# A nanobody against a Sebaldella lipocalin family protein

The starting design is a 117-residue nanobody (VHH) that sits against loops and neighboring strands of a lipocalin family protein from Sebaldella. All structures and outcomes here reflect a prediction model's reading of the interface, not laboratory measurements.

Target sequence: MKNLYIILLLLFVLSCSSNKVELKKLENFNSEKYLGKWYEIARIDNRFEKNLINATAEYSLNEDGSIKVVNKGYDKIKNKEKTAEGKAKIIDNGLLKVYFIPFFGGDYNVLYVDNDYQYAAVGGGTENYLWILSREQTMENDVYKKLVDIAQKRGYNTELLQKF

Starting nanobody: EVQLVESGGGLVQTGGSLRLSCTASGSISSFLFIGWYRQVPGTQYELVAGINIDDKIRYEDSVKGRFTISRDNAKNTLYLQMNSLKPEDTGMYYCAGIDGDTFQVSWGQGTQVTVSS

The two are predicted to dock like this:
């Protein structure tokens, strides 16, 4: 038991050296068109979403101009729904900071969204935070491959993507 | 859900010290973030100090050098040592965090800190 925990701790320490990714605004991004529900088609697995399937994010406008964030998923190990509510602050076009408790948040960079706002690639501040999103529960393979290529060129570890 | 209960608040004169404690009903070692917030009623919460899961600590600028946050995972307790207190530190102090396993946010009911001139 002690040896297993030591090995896991060493892996955690090594993963803390993940490379940062440069955040870039997305020209012509329209935050109002981005609102609504998104299905998670793929992700690089992360501590926030461990064991979650059927993950969704829903964005709506708060009265103070911030964005309300409602993330949902099904924990396949605990066999129950999980919901996380948060708030996003717009930093620039396609650049947001998402908080689930005040003053603790993560970077949210829309890497790509199509003209009809049907699919998106979203990255965090390091190479191991990446999401592929769709307005529908599925995504055609050609669209998926396009989004993965865009994320790879931006510096994300796309080989770690898990498709759902 | 992990419940958080604060204690240690009270009335103290300027320049004095208080130690706040936040006792959890379960493990806090897996929290993505846990910290101390303060509020003057009717205003937004201000983060005073916090610890993330990697043990990185951050402080609000006005309390740096005067306040020290720490945690004891074996006792499921978060501490805030407050030294050189100023009247501006007066407020309701809350312990709050987000559980890394459930993503549930927990807030205590608060403990009043009042610093008299």
């Amino acid at each position: 038991m002690k040896n297993l925990y030591i090995i896991l701790l060493l892996l955690f320490v090594l993963s803390c050296s993940s490379n940062k990714v440069e955040l870039k605004k997305l020209e012509n991004f329209n935050s109002e068109k981005y609102l609504g529900k998104w299905y998670e088609i793929a992700r690089i697995d992360n501590r926030f979403e461990k064991n979650l399937i059927n993950a969704t994010a829903e964005y709506s406008l708060n009265e103070d101009g911030s964005i309300k964030v409602v993330n949902k998923g099904y924990d396949k190990i605990k066999n129950k729904e999980k919901t996380a509510e948060g708030k996003a602050k717009i930093i620039d076009n396609g650049l947001l900071k998402v908080y689930f408790i005040p003053f603790f948040g993560g970077d949210y960079n829309v890497l790509y969204v199509d003209n009809d706002y049907q699919y998106a690639a979203v990255g965090g501040g390091t190479e191991n935070y990446l999401w592929i999103l769709s307005r529908e529960q599925t995504m055609e393979n050609d669209v998926y491959k396009k989004l993965v290529d865009i994320a790879q060129k931006r510096g994300y570890n796309t080989e770690l993507l898990q498709k759902f | 859900e992990v419940q958080l209960v604060e204690s240690g608040g009270g009335l103290v004169q300027t320049g004095g010290s208080l130690r706040l404690s936040c006792t959890a009903s379960g493990s806090i070692s897996s929290f993505l973030f846990i910290g101390w917030y303060r509020q003057v009623p009717g205003t937004q919460y201000e983060l005073v100090a916090g610890i993330n899961i990697d043990d990185k600590i951050r402080y609000e600028d006005s309390v740096k050098g005067r306040f020290t946050i720490s945690r004891d995972n074996a006792k499921n307790t978060l501490y805030l040592q407050m030294n050189s207190l100023k009247p501006e530190d007066t407020g309701m102090y809350y312990c709050a965090g987000i559980d890394g396993d459930t993503f549930q946010v927990s807030w205590g009911q608060g403990t009043q800190v009042t610093v008299s001139s």

Numbering runs sequentially along each chain, not by an antibody scheme. The target presents a hydrophobic loop from F100 to F104, with F48 and A84 nearby. The binder's framework residues Y37, L47 and W107 meet target P102 and F103, and binder Y37 and R58 hydrogen bond to that loop's backbone. CDR1 covers target F48 and F104, while CDR3 reaches target F48, K82, A84, F100, I101 and F104.

Mutations are always in the binder. Each variant is built from and compared with the template, the best design up to that point.

## 1. Position 33

The mutation is F to E at position 33 in CDR1, where the ring rests against target F104. Predicted binding is weaker, and the model cannot place the binder with confidence. In these surroundings, a charged side chain probably makes a poor substitute for the ring contact.

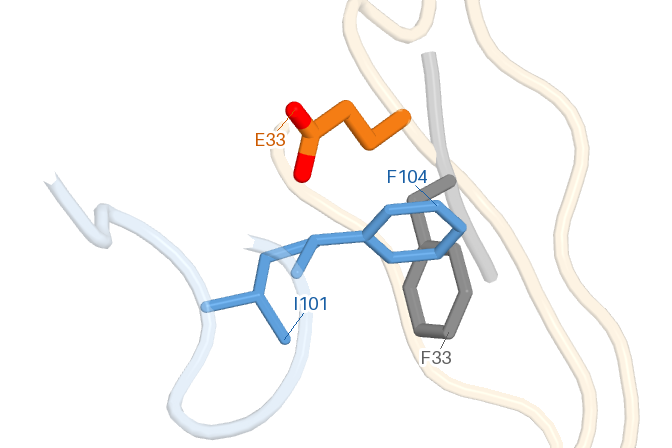
F to E at position 33 near target I101 and F104, with the old side chain in gray, the new one in orange and target residues in blue. Only one of the repeated predictions is pictured each time, with dashes for its possible hydrogen bonds; the text follows the consensus of the predictions, so the two can differ.

## 2. Positions 33 and 52

This variant combines F to A at position 33 with N to S at position 52 in CDR2. Binder F33 leans on target F104, which binder N52 only grazes. The pair is expected to hurt, and no reliable binding arrangement emerges. Shortening both side chains may leave target F104 poorly covered.

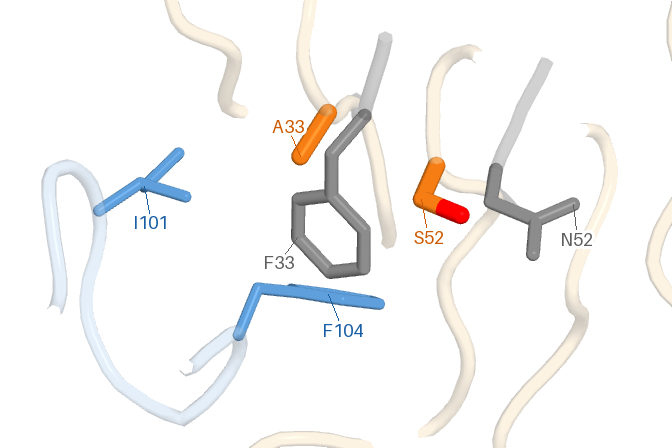
F to A at position 33 and N to S at position 52, with target I101 and F104.

## 3. Positions 33, 101 and 103

F to A at position 33 comes with two CDR3 mutations, D to N at position 101 and F to L at position 103. Binder F33 contacts target F104, the backbone of binder D101 bonds to target K82, and binder F103 lies against target F48 and A84. The variant is less likely to bind, by the model, and its placement is uncertain. Losing two aromatic rings is a plausible cause, though the mutations cannot be judged separately.

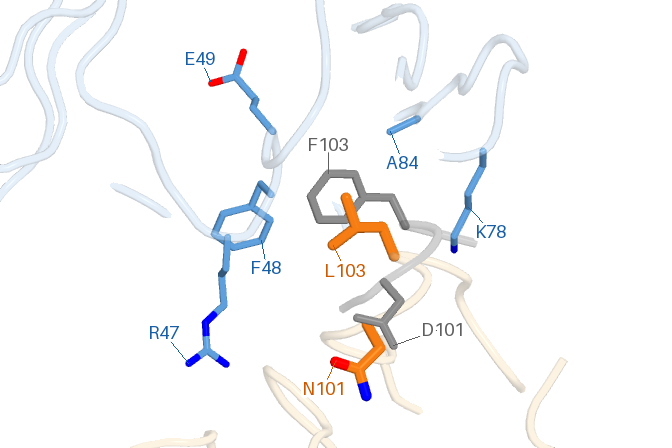
F to L at position 103 and D to N at position 101, with target R47, F48, E49, K78 and A84.

## 4. Position 32

L to T at position 32 alters a CDR1 residue touching both target F48 and F104. This is predicted to destabilize the complex, and the model settles on no clear orientation. Threonine is shorter and more polar, so it probably bridges the two rings less well. The starting design remains the template.

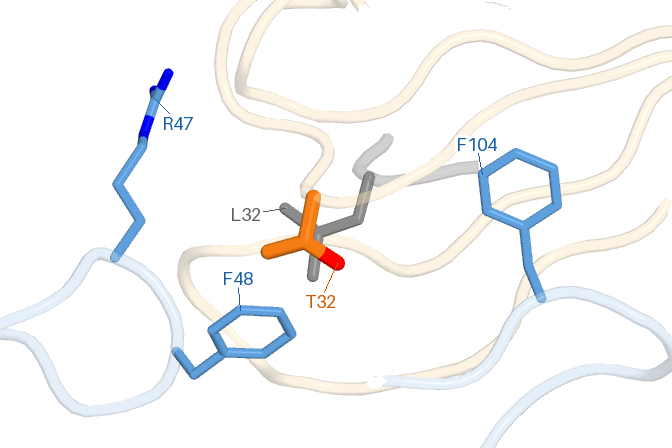
L to T at position 32, with target R47, F48 and F104.

## 5. Positions 103 and 104

CDR3 receives F to Y at position 103 and Q to K at position 104. Binder F103 contacts target F48 and A84, whereas binder Q104 has no consistent partner. The result is a large predicted gain, and this variant becomes the template.

Binder Y103 keeps the old contacts, hydrogen bonds to the backbone of target F48, and extends to target L52, K82 and T83. The backbone bond to target K82 passes from binder D101 to G100. Binder K104 finds no lasting partner either. A ring with a hydrogen bond donor seems to suit this site, but the gain belongs to the pair.

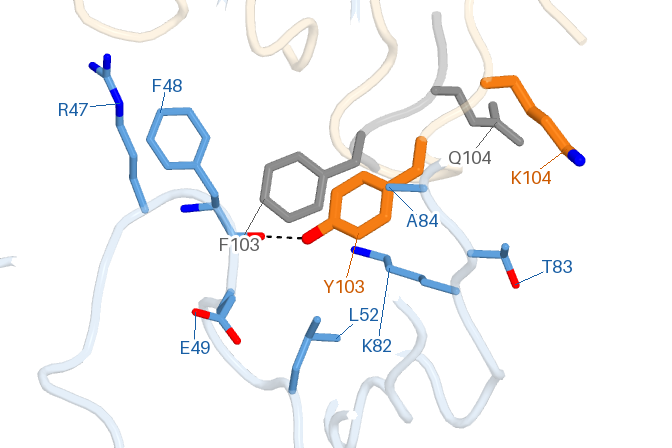
F to Y at position 103 and Q to K at position 104, with target F48, L52, K82, T83 and A84.

## 6. Position 96

A to E at position 96 changes a residue at the base of CDR3 that just brushes target I101. By the model, binding becomes less likely. The glutamate only skims target P102, and the binder moves. Binder F33 and L47 pick up contacts along that loop, but binder Y37 loses its hold on target P102, hydrogen bond included, and binder L32 leaves target F104. There may be too little room for the longer side chain.

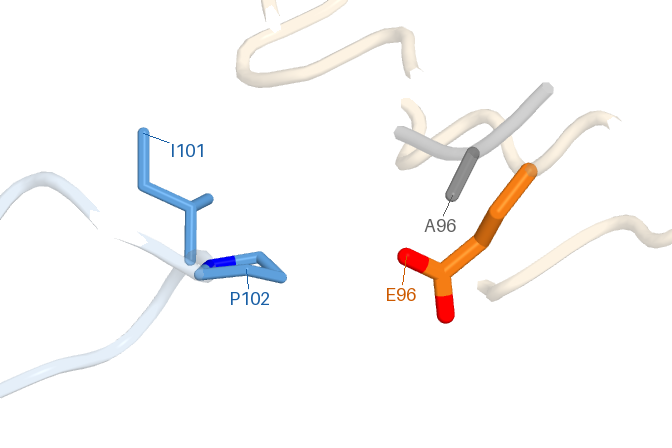
A to E at position 96, with target I101 and P102.

## 7. Positions 52, 56 and 105

The mutations are N to T at position 52 and K to R at position 56 in CDR2, plus V to P at position 105 in CDR3. Binder N52 lightly touches target R47, binder K56 has no regular contact, and binder V105 rests on target I101. Together they give a predicted loss.

In the repositioned complex, binder T52 meets target F104 and binder R56 grazes target F48, but binder P105 does not hold target I101. Binder L32 and I98 leave target F104, and the salt bridge from binder D54 to target R47 breaks. New contacts, including binder F33 and Y37 with target I101, apparently fail to compensate.

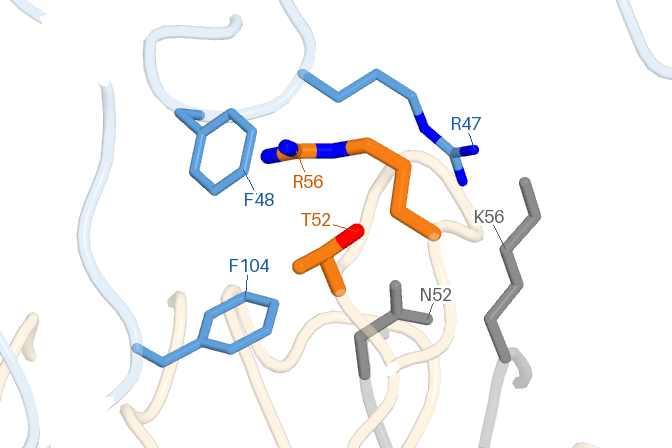
N to T at position 52 and K to R at position 56, with target R47, F48 and F104.

## 8. Position 103

Y to H at position 103 replaces the ring that bonds to the target's F48 backbone and contacts its F48, L52, K82, T83 and A84. Predicted binding is much weaker. Histidine retains the hydrogen bond but no longer reaches target L52 or T83, and binder D54 loses its salt bridge to target R47. A donor alone thus seems insufficient: the smaller, more polar ring probably fills too little of the site.

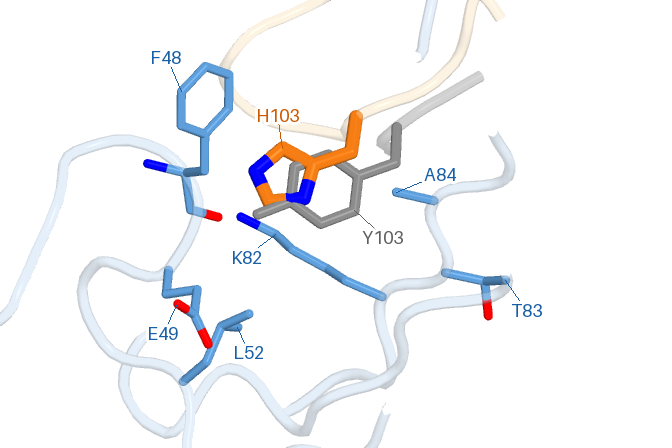
Y to H at position 103, with target F48, L52, K82, T83 and A84.

## 9. Position 96

Here the mutation is A to L at position 96, where alanine makes marginal contact with target I101. It is predicted to destabilize the complex severely, leaving no trustworthy placement. Since both a charged and a hydrophobic replacement fare worse than alanine, size is the likely problem.

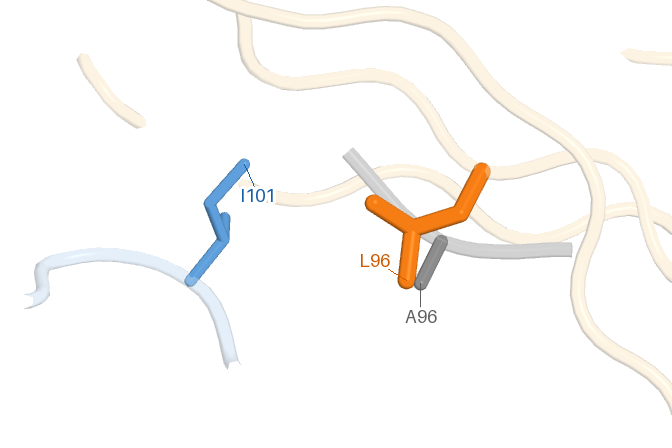
A to L at position 96, with target I101.

## 10. Position 33

F to P at position 33 swaps out the aromatic ring lying against target F104. The mutation is expected to help, and it is carried into the template.

Proline still touches target F104, now joined by binder L47 and N52, and the backbone of binder I53 bonds to target R47. Binder L32 gives up target F48 and F104, and the salt bridge from binder D54 to target R47 disappears. A compact, rigid residue may let its neighbors close around target F104, so an aromatic ring is not essential here.

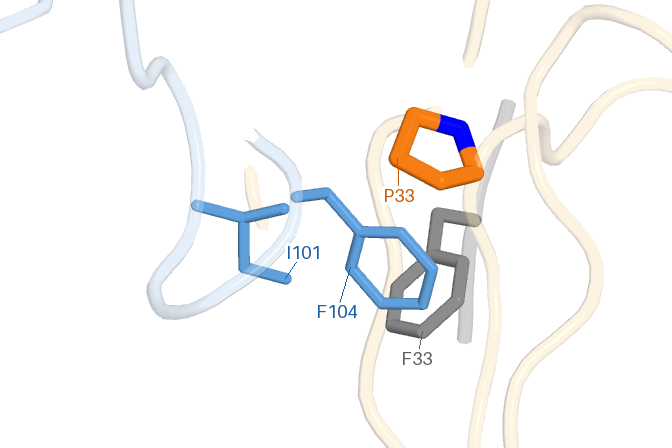
F to P at position 33, with target I101 and F104.

## 11. Position 34

I to W at position 34 enlarges a CDR1 residue that only skims target F104. The model rates binding as less likely. Tryptophan makes no sustained target contact, although binder D54 gains target Y129 and binder D101 forms a salt bridge with target K78. These contacts do not explain the loss. This position usually points into the nanobody core, where extra bulk could disturb the fold.

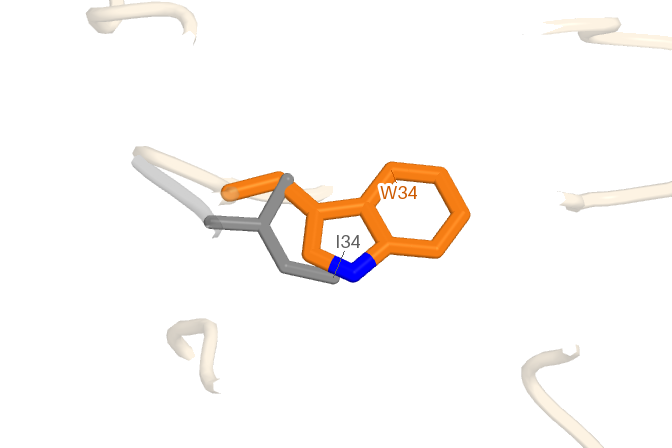
I to W at position 34, with no target residue close enough to be drawn.

## 12. Position 100

G to S at position 100 adds a side chain to the CDR3 residue whose backbone bonds to target K82. Predicted binding is essentially unchanged, and the template keeps its glycine. The bond survives, as might be expected of a main-chain interaction, while the one from binder I53 to target R47 drops out.

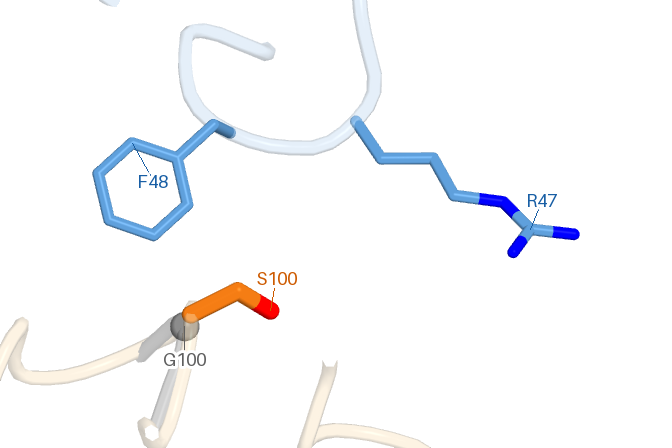
G to S at position 100, with target R47 and F48.

## 13. Positions 32, 34 and 103

This variant has L to I at position 32, I to T at position 34 and Y to M at position 103. In the template, binder L32 contacts target R47, binder I34 brushes target F104, and binder Y103 is hydrogen bonded in its site between target F48 and A84. The predicted loss is large, with no dependable model of the complex. Methionine offers neither a ring nor a side-chain donor, which may matter, but the CDR1 mutations could also contribute.

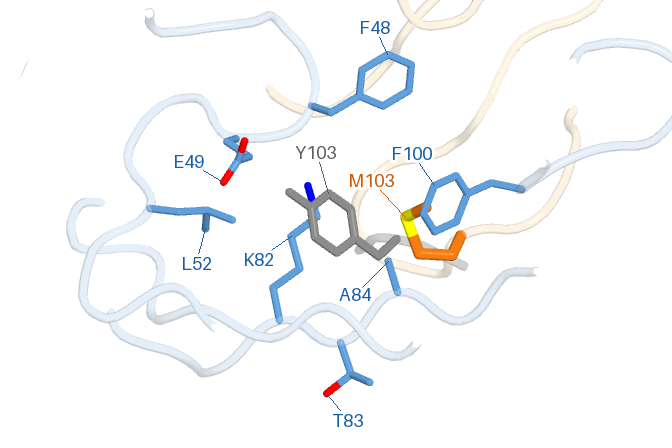
Y to M at position 103, with target F48, L52, K82, T83 and A84.

## 14. Positions 33, 53 and 103

P to W at position 33 and I to K at position 53 accompany Y to M at position 103. Binder P33 touches target F104, binder I53 contacts target F48 and bonds to target R47, and binder Y103 occupies its site beside target F48. The variant is far less likely to bind, by the model, and its orientation is unresolved. Methionine is again a suspect, though tryptophan may crowd target F104 and lysine brings positive charge near target R47.

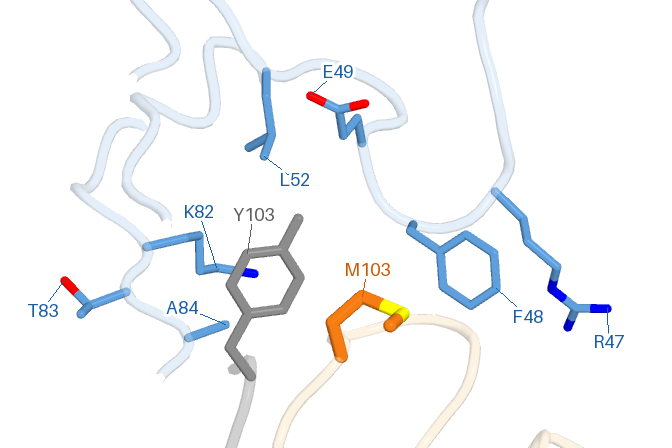
Y to M at position 103, with target R47, F48, L52, K82 and A84.

## 15. Positions 53 and 105

I to L at position 53 is paired with V to F at position 105. Binder I53 touches target F48 and makes a backbone bond to target R47, while binder V105 contacts target I101. Predicted binding weakens.

Binder L53 touches target F48 and F100, and its backbone bonds to target Y129 instead. Binder F105 reaches target I101 and P102. CDR2 also gains target G105 and T126, but binder Y37 loses target F103. The added contacts may come at the expense of a better-fitting arrangement.

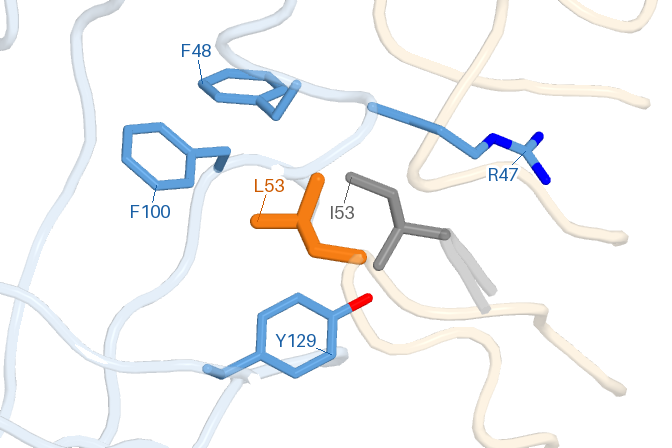
I to L at position 53, with target R47, F48, F100 and Y129.

## 16. Position 103

The mutation is Y to W at position 103, where tyrosine bonds to the target's F48 backbone and touches its F48, L52, K82, T83 and A84. This is predicted to stabilize the complex, and the variant becomes the template.

Tryptophan preserves all those interactions and adds the target strand residues N71 and K72, while binder D101 lets go of target K78. The indole probably suits the site because it combines a donor with a broader surface.

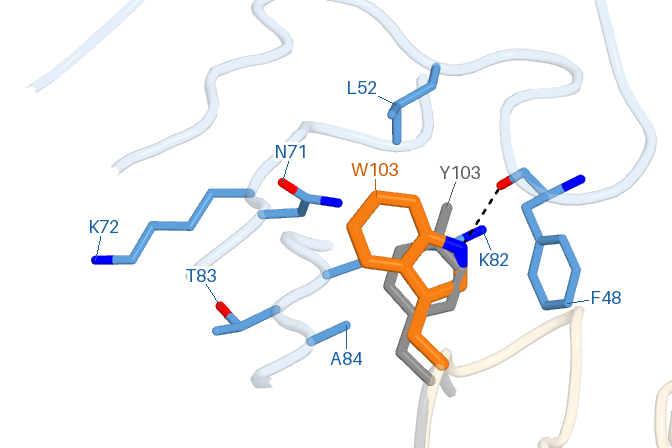
Y to W at position 103, with target F48, L52, N71, K72, K82, T83 and A84.

## 17. Positions 33, 52 and 98

The mutations are P to E at position 33, N to D at position 52 and I to F at position 98. Binder P33 and N52 both contact target F104, and binder I98 in CDR3 touches target F48, F100 and I101. Predicted binding is stronger, and all three are kept.

Binder E33 and D52 stay against target F104. Binder F98 retains target F48 and F100 and trades I101 for A84. Binder L32 regains target F48, binder I53 leans on target R47, and binder D54 hydrogen bonds to target Y129. The new ring may nest well among the target's aromatics, but its effect is not isolated. Glutamate at position 33 was a predicted loss in variant 1, so its effect likely depends on its surroundings.

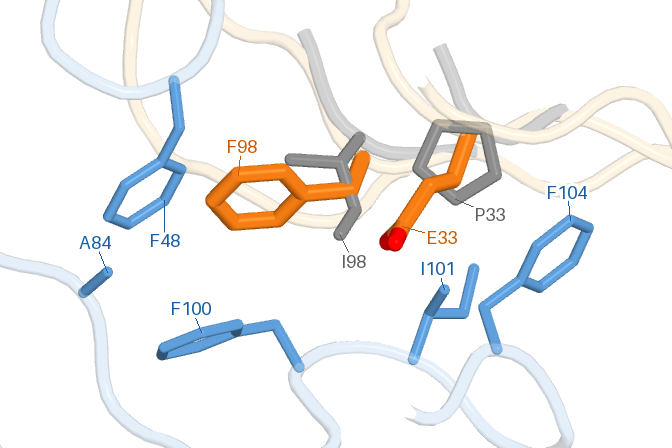
I to F at position 98 and P to E at position 33, with target F48, A84, F100, I101 and F104.

## What the target wants

Variant 17 is the best design overall, with a confidently modelled interface and much stronger predicted binding than the start. It differs from the starting nanobody by E33, D52, F98, W103 and K104.

Final nanobody: EVQLVESGGGLVQTGGSLRLSCTASGSISSFLEIGWYRQVPGTQYELVAGIDIDDKIRYEDSVKGRFTISRDNAKNTLYLQMNSLKPEDTGMYYCAGFDGDTWKVSWGQGTQVTVSS

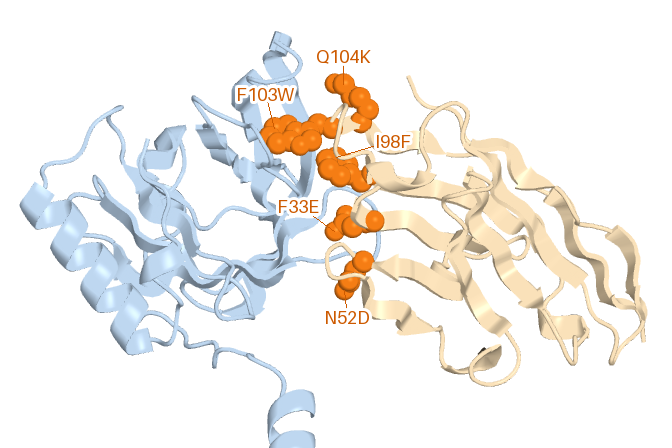
The whole final complex, with the target in pale blue, the binder in pale orange and side chains that differ from the start as orange spheres.

The predictions most clearly favor a large aromatic hydrogen bond donor at binder position 103, bonding to the target's F48 backbone and spreading over the adjacent strands. Tryptophan does better there than tyrosine, and histidine much worse.

They also favor hydrophobic cover for target F48, supplied by binder L32, I53 and F98. The target loop from F100 to F104 is held by binder Y37, L47, F98, V105 and W107, with backbone hydrogen bonds from binder Y37 and R58. Polar contacts complete the interface: binder D55 forms a salt bridge with target R47, binder D54 bonds to target Y129, and the backbone of binder G100 bonds to target K82, with serine tolerated in its place. Beside target F104, binder position 33 does well as proline, or as glutamate alongside binder D52 and F98.

The predictions argue against enlarging binder A96, placing tryptophan at position 34 or threonine at position 32, and shrinking the ring at position 103.